The nanobody in this design covers a mostly helical patch on the protein component of ribonuclease P from Microbacteriaceae. Aromatic and aliphatic side chains share this surface with charged ones, and the binder reaches it through its CDR2 and CDR3 loops.

The target sequence: MLARRNRLTTGEEYRSTVRRGRRFVGPHTVTYIRASDSSDARFGFIVAKNVGGAVVRNRVRRRLKAASYDLLPAVSGGLDVVVRALPGASSQPYGVLFDELSTSLRKGSVLA

The starting nanobody: QVQLQESGGGLVQAGGSLRLSCTTSGLDINDAVVSWFRQAPGEEREFVGAIIVRADLTDYADSVKGRFTISRDNAKNTFYLQMNSLKTEDTAVYYCAARRLGTGGGRDDPAYWGQGTQVTVSS

This is the structural model for those sequences.
Amino acid sequence: MLARRNRLTTGEEYRSTVRRGRRFVGPHTVTYIRASDSSDARFGFIVAKNVGGAVVRNRVRRRLKAASYDLLPAVSGGLDVVVRALPGASSQPYGVLFDELSTSLRKGSVLA
Amino acid sequence: QVQLQESGGGLVQAGGSLRLSCTTSGLDINDAVVSWFRQAPGEEREFVGAIIVRADLTDYADSVKGRFTISRDNAKNTFYLQMNSLKTEDTAVYYCAARRLGTGGGRDDPAYWGQGTQVTVSS
Repeated sequence: MLARRNRLTTGEEYRSTVRRGRRFVGPHTVTYIRASDSSDARFGFIVAKNVGGAVVRNRVRRRLKAASYDLLPAVSGGLDVVVRALPGASSQPYGVLFDELSTSLRKGSVLA
Repeated sequence: QVQLQESGGGLVQAGGSLRLSCTTSGLDINDAVVSWFRQAPGEEREFVGAIIVRADLTDYADSVKGRFTISRDNAKNTFYLQMNSLKTEDTAVYYCAARRLGTGGGRDDPAYWGQGTQVTVSS
């Protein structure tokens, strides 16, 4: 799973990234990318009640975390990234969520 | 049951080239991360490179970057490690390894390992 150095940890970091980051919209996710002073890429995840009940939300969150972890070696450092799940994300195979995240990172020019 | 089998090892002179193969079975390669590792006598096993097939992303250790290339043949369920400009320091047993995407493993923690193939680079 993601190491502590690769996690956004505060509400302000989340809000700043969503408010000031570049936004990339996929069918089931929205990805926000903002440059940071850190040497690492850091990830945060937003899975709200419009995605489903608690069990469903936890599963979607785990899958988005896993996709970020799989992609991390190819992601540029010095970034804050927030991934928001949209309604319908819970019914998608892991590969679809992985593809959406990788596409958004490529559009953001932060995936090698 | 996932199985990995390496082949193509051998003796080669410094400056030469060699291509290793890794044939896979029991694994959907589109959902795989396939990695190469190597281990010299008396040394710890070290990461050489990996491919995330679904995203067509490769990553290499600094020591081999620019000299080694990972490729694949999906029809044969086979992955290749093309090794160019070989040095005596490249002498090792080379292992193919794999894991499934989304299982939480890192590039240094594959779930499945081949038996290894010896590569010897002479001066």

Residues are numbered sequentially along each chain, without an antibody numbering scheme. At the start, the binder's CDR2 lies against target Ala74, Gly95, Phe98, Asp99, Arg106 and Leu111, while CDR3 meets target Asp70, Tyr94 and Phe98.

Every complex here is a computed model, and every binding outcome is a prediction drawn from those models, not a measurement. Each step makes one swap in the binder and compares it with the best design so far.

## Step 1: L101F

The binder's Leu101, in CDR3, rests against target Asp70, Tyr94 and Phe98. With phenylalanine in its place, predicted binding is greatly reduced, and the model no longer settles on a reliable complex. There are no new contacts to interpret, but a rigid ring may not fit the space that leucine occupies, even with aromatic neighbours. Leucine stays.

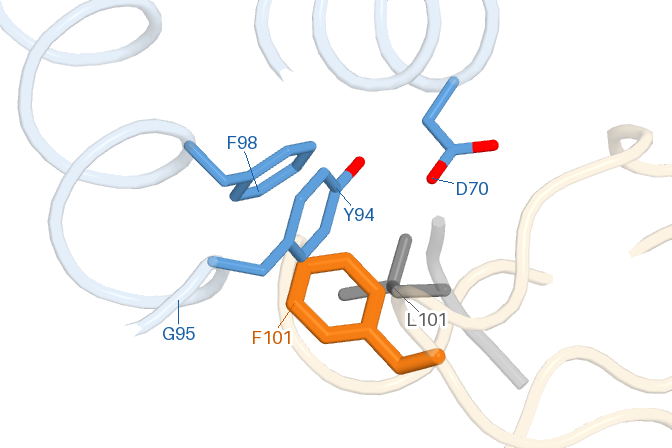
The L101F swap beside target Asp70, Tyr94, Gly95 and Phe98, with the old side chain in gray, the new one in orange and target residues in blue. Throughout, dashed lines are the polar contacts of just the one model drawn; only those that persist from model to model count as bonds in the text.

## Step 2: G102N

Next along the loop, Gly102 makes a backbone hydrogen bond to target Asp70. Swapping it for asparagine improves predicted binding. The hydrogen bond survives, and the new side chain lies against target Tyr94. Asparagine probably adds useful contact without disturbing the backbone's hold, and this becomes the best design so far.

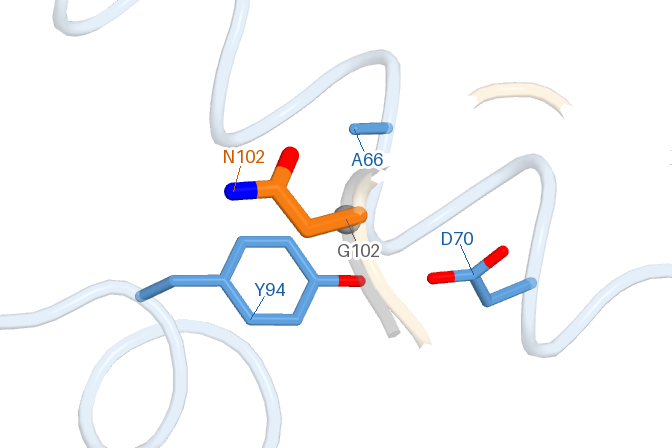
G102N, shown with target Ala66, Asp70 and Tyr94.

## Step 3: A55L

In CDR2, Ala55 touches target Phe98 and hydrogen-bonds through its backbone to target Arg106. The leucine variant comes out far behind in the prediction. It keeps both contacts and also reaches target Ser102, but the binder's Arg54 loses a hydrogen bond to the backbone of target Gly95. The extra bulk may nudge the loop out of its seat, so alanine is kept.

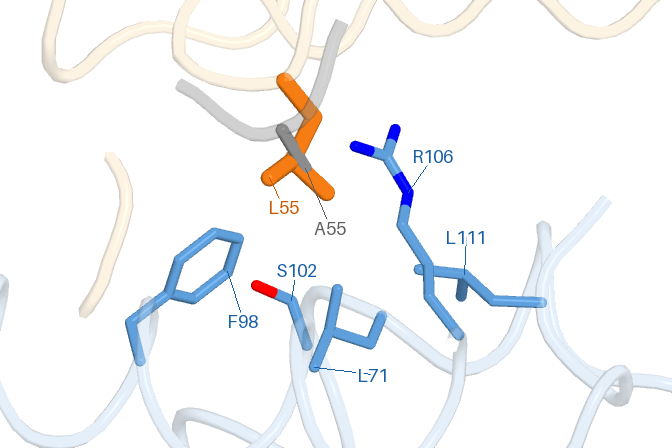
A55L among target Leu71, Phe98, Ser102, Arg106 and Leu111.

## Step 4: N102M

The binder's Asn102 has its backbone bonded to target Asp70 and its side chain against Tyr94. When methionine replaces it, the modelled interaction gets weaker.

Methionine preserves both contacts and extends to target Arg63. Elsewhere, binder Asp59 settles against target Pro73, and binder Gly105 gains a backbone hydrogen bond to target Tyr69. These gains do not explain the decline, though a long, nonpolar chain may suit this partly charged spot less well than a compact amide. Asparagine remains.

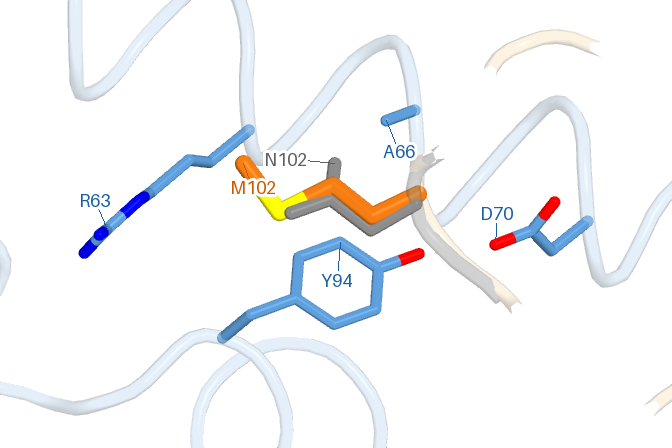
N102M with target Arg63, Ala66, Asp70 and Tyr94.

## Step 5: V33T

Val33, in the binder's CDR1, has no consistent contact with the target. Threonine, similar in shape but carrying a hydroxyl, leaves predicted binding essentially unchanged. It finds no lasting partner on the target either, which is probably why the swap matters so little. The design continues with valine.

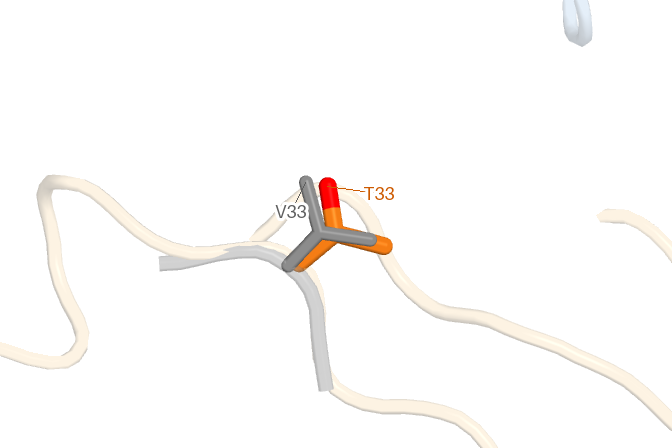
V33T, with no target residue near enough to be drawn.

## Step 6: N102I

This swap exchanges Asn102, with its contacts to target Asp70 and Tyr94, for isoleucine. The result is a poorer predicted binder.

Isoleucine still meets Tyr94, but the backbone hydrogen bond to Asp70 is gone. Binder Ile52 now touches target Asp70 and Phe98, and binder Asp59 touches target Pro73. Branching close to the backbone may make the bonded loop shape harder to adopt. Since methionine kept that bond and also fell behind, polarity probably matters too. The swap is dropped.

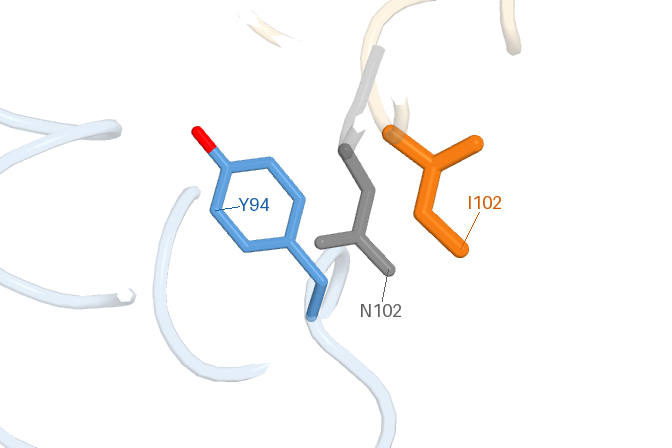
N102I beside target Tyr94, with the old binder laid onto the new pose.

## Step 7: D59N

Asp59, in CDR2, only grazes target Pro73. Changing it to asparagine removes a negative charge while keeping nearly the same shape, and the variant comes out ahead in the prediction. Asn59 sits more fully against Pro73. A neutral amide is likely easier than a carboxylate to place against a nonpolar ring, because it gives up its surrounding water more readily. The best design so far now carries G102N and D59N.

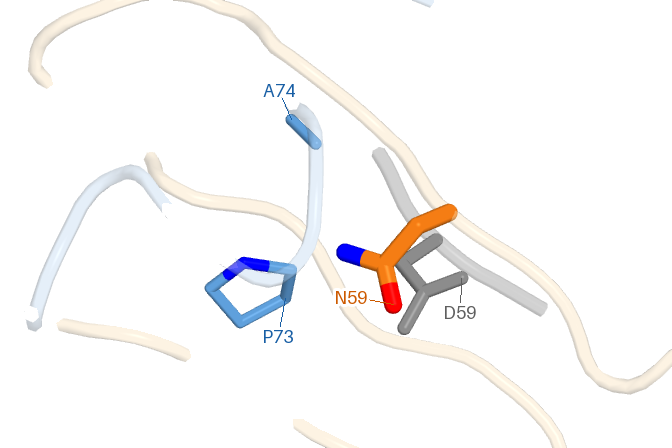
D59N next to target Pro73 and Ala74.

## Step 8: A55L with Asn59 in place

Ala55 still touches target Phe98 and bonds to target Arg106 when leucine is tried on the updated design. Predicted binding drops sharply. Leucine contacts Phe98 and Ser102 as before, but this time the backbone hydrogen bond to Arg106 is lost. A different bond gives way in each background, which suggests that the loop struggles to make room for leucine. Alanine is retained.

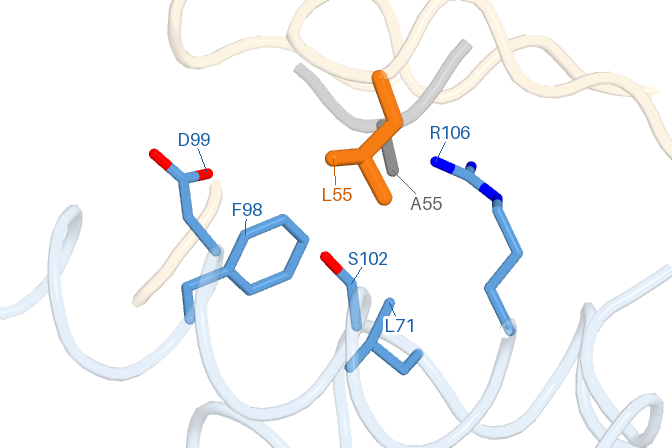
A55L in the Asn59 design, with target Leu71, Phe98, Asp99, Ser102 and Arg106.

## Step 9: A55Y

Tyrosine now takes the place of Ala55, offering an aromatic ring and a hydroxyl where alanine meets target Phe98 and Arg106. The variant is a much poorer predicted binder, and no convincing bound arrangement emerges. Rings can pair well with both phenylalanine and arginine, but only given room, and this position seems to have little. The best design so far is unaltered.

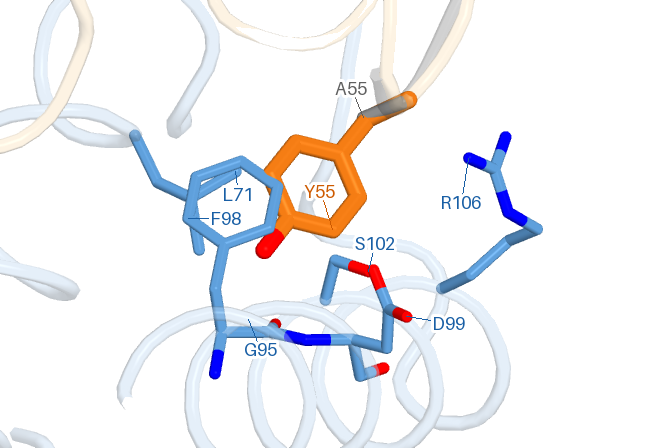
A55Y laid onto the earlier design's pose, near target Leu71, Phe98, Ser102 and Arg106.

## Step 10: G106Q

The binder's Gly106, in CDR3, makes a backbone hydrogen bond to target Tyr69 in the current model. With glutamine there, the modelled interaction gets much weaker.

Gln106 has no stable contact with the target, and binder Leu101 comes away from target Phe98. CDR2 adjusts as well: Ile52 meets target Leu71, while Asn59 trades its packing against target Pro73 for a hydrogen bond to that residue's backbone and a contact with Ala74. Glycine permits backbone angles that other residues resist, and the loop may need that freedom here. Gly106 stays.

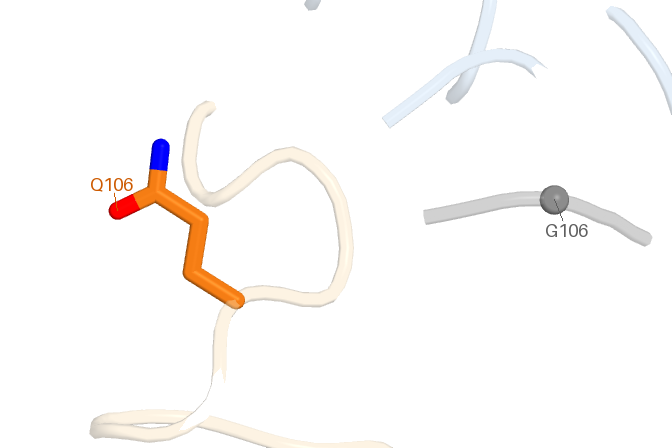
G106Q, with the old binder laid onto the new pose and no target residue close enough to show.

## Step 11: L101R

Leu101 of the binder now lies against target Asp70 and Phe98, and this step replaces it with arginine. The variant falls far behind in the prediction, with no trustworthy placement on the target. Although arginine could in principle pair with Asp70, it also brings a long, charged group close to Phe98. Taken with the phenylalanine result, this suggests a need for a moderately sized, nonpolar side chain. Leucine is kept.

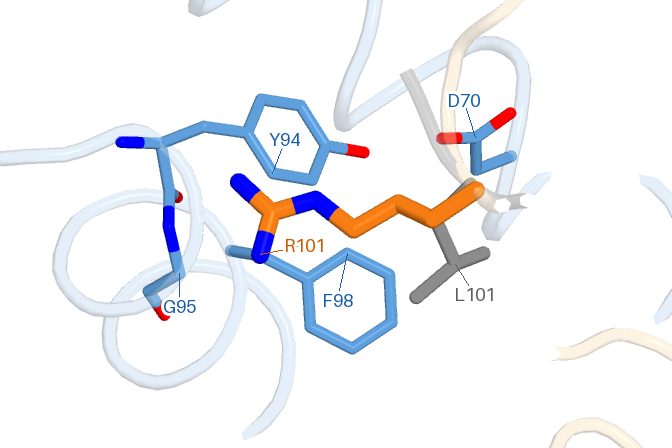
L101R laid onto the earlier design's pose, with target Asp70, Tyr94, Gly95 and Phe98.

## Step 12: G105D

The backbone of the binder's Gly105 also hydrogen-bonds to target Tyr69. Swapping it for aspartate reduces predicted binding by a wide margin.

Asp105 makes no sustained contact, and binder Asn102 loses touch with target Tyr94. Ile52 and Asn59 rearrange just as they did with G106Q. One plausible cause is repulsion, since the swap adds negative charge to a loop that lies near target Asp70. The swap is not carried forward.

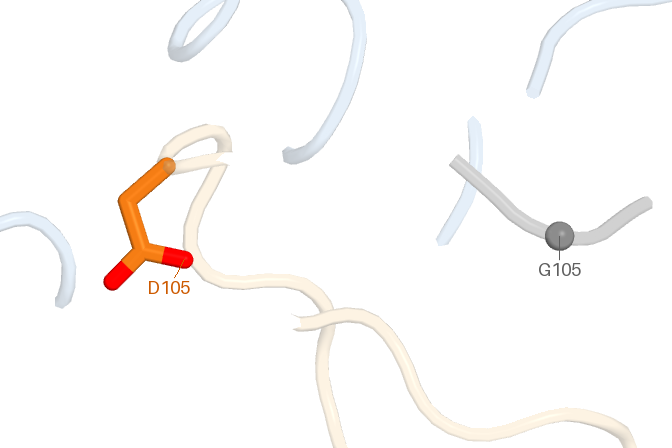
G105D, with the old binder laid onto the new pose and no target residue within drawing range.

## Step 13: N102G

Asn102, which contacts target Asp70 and Tyr94, is returned to its original glycine with Asn59 now present. The modelled interaction weakens. The backbone hydrogen bond to Asp70 holds, but the Tyr94 contact disappears. This mirrors step 2 and supports the idea that the asparagine side chain itself contributes, so it stays.

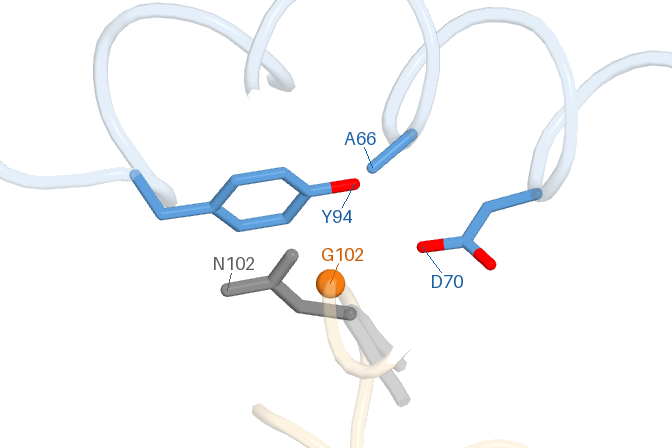
N102G alongside target Ala66, Asp70 and Tyr94.

## Step 14: R54K

In CDR2, Arg54 lies along target Gly95, Phe98 and Asp99 and forms a salt bridge with Asp99. Lysine carries the same charge, yet it makes a far poorer predicted binder.

Lys54 keeps the salt bridge and the contacts with Gly95 and Phe98, but no longer packs against Asp99. Binder Leu101 loses target Phe98, and Ile52 and Asn59 shift as in steps 10 and 12. Charge alone appears insufficient: arginine's broad, flat tip probably fits this helix in a way that lysine's small amine cannot. Arginine is retained.

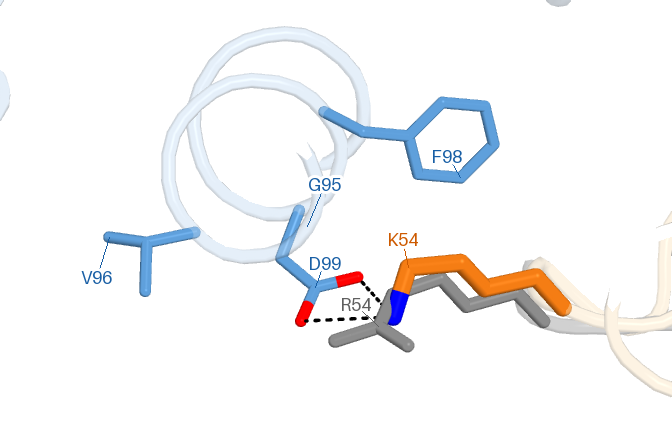
R54K against target Gly95, Val96, Phe98 and Asp99.

## Step 15: A55W

Here tryptophan replaces Ala55, the binder residue that touches target Phe98 and bonds to target Arg106. Predicted binding is heavily reduced, and the model cannot place the binder with confidence. As with leucine and tyrosine, crowding is the likely cause, and alanine stays.

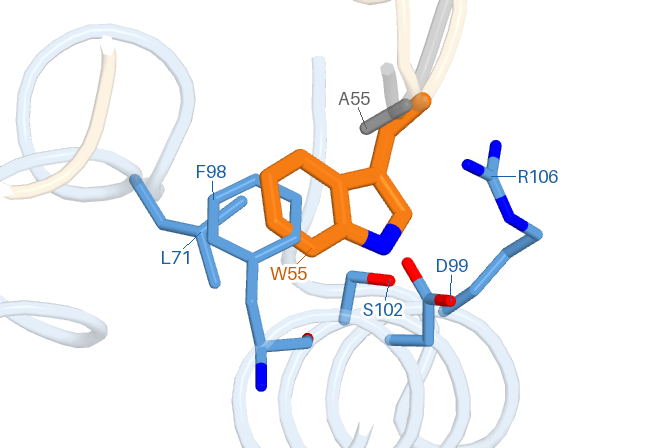
A55W laid onto the earlier design's pose, among target Leu71, Phe98, Asp99, Ser102 and Arg106.

## Step 16: G105R

Gly105, with its backbone hydrogen bond to target Tyr69, is swapped for arginine. The variant comes out ahead in the prediction and becomes the best design so far.

The contacts do not account for this. Arg105 only brushes target Tyr69 and Asp70, the backbone bond is gone, and binder Arg99 loses its salt bridge to Asp70. A looser attraction between the added positive charge and Asp70 is possible, and would fit the opposite result with aspartate. Both variants lose the Tyr69 bond, so that loss alone cannot explain the aspartate outcome.

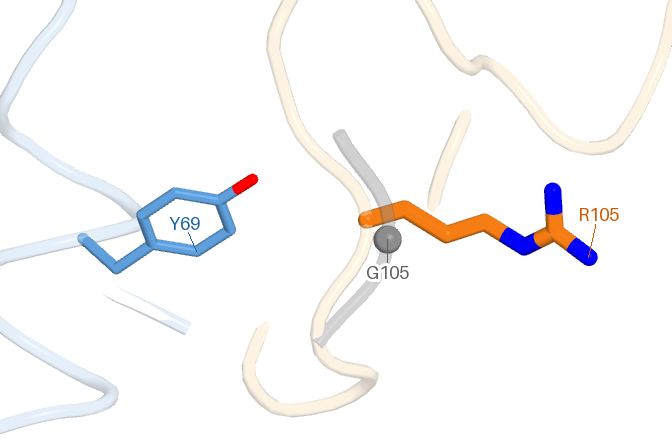
G105R near target Tyr69.

## What this target wants from a binder

The best design overall carries D59N, G102N and G105R. It is a far better predicted binder than the starting nanobody, and its interface is modelled with confidence.

The final sequence: QVQLQESGGGLVQAGGSLRLSCTTSGLDINDAVVSWFRQAPGEEREFVGAIIVRADLTNYADSVKGRFTISRDNAKNTFYLQMNSLKTEDTAVYYCAARRLNTGRGRDDPAYWGQGTQVTVSS

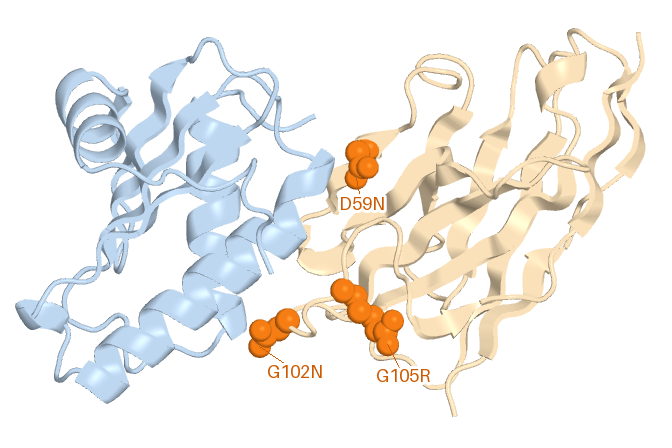
The whole final complex, with the target in pale blue, the binder in pale orange and the side chains that differ from the start as orange spheres.

The predicted interface centres on target Phe98, which binder residues 54, 55 and 101 all touch. The predictions favor arginine at 54, paired with target Asp99; a small alanine at 55, its backbone bonded to target Arg106; and leucine at 101, reaching across to target Asp70. Around these, binder Ile52 meets target Leu71, Leu57 covers target Ala74 and Leu111, and Arg107 touches target Pro73, though none of these binder positions was varied.

Compact, neutral amides are favored at binder position 59, against target Pro73 and Ala74, and at 102, between target Asp70 and Tyr94. Glycine is preferred at 106, and arginine at 105, perhaps for its charge.

The predictions argue against bulk at 55, lysine at 54, phenylalanine or arginine at 101, nonpolar replacements at 102, negative charge at 59 or 105, and glutamine at 106. Throughout, a side chain that suits its spot appears to count for more than one that simply touches more of the target.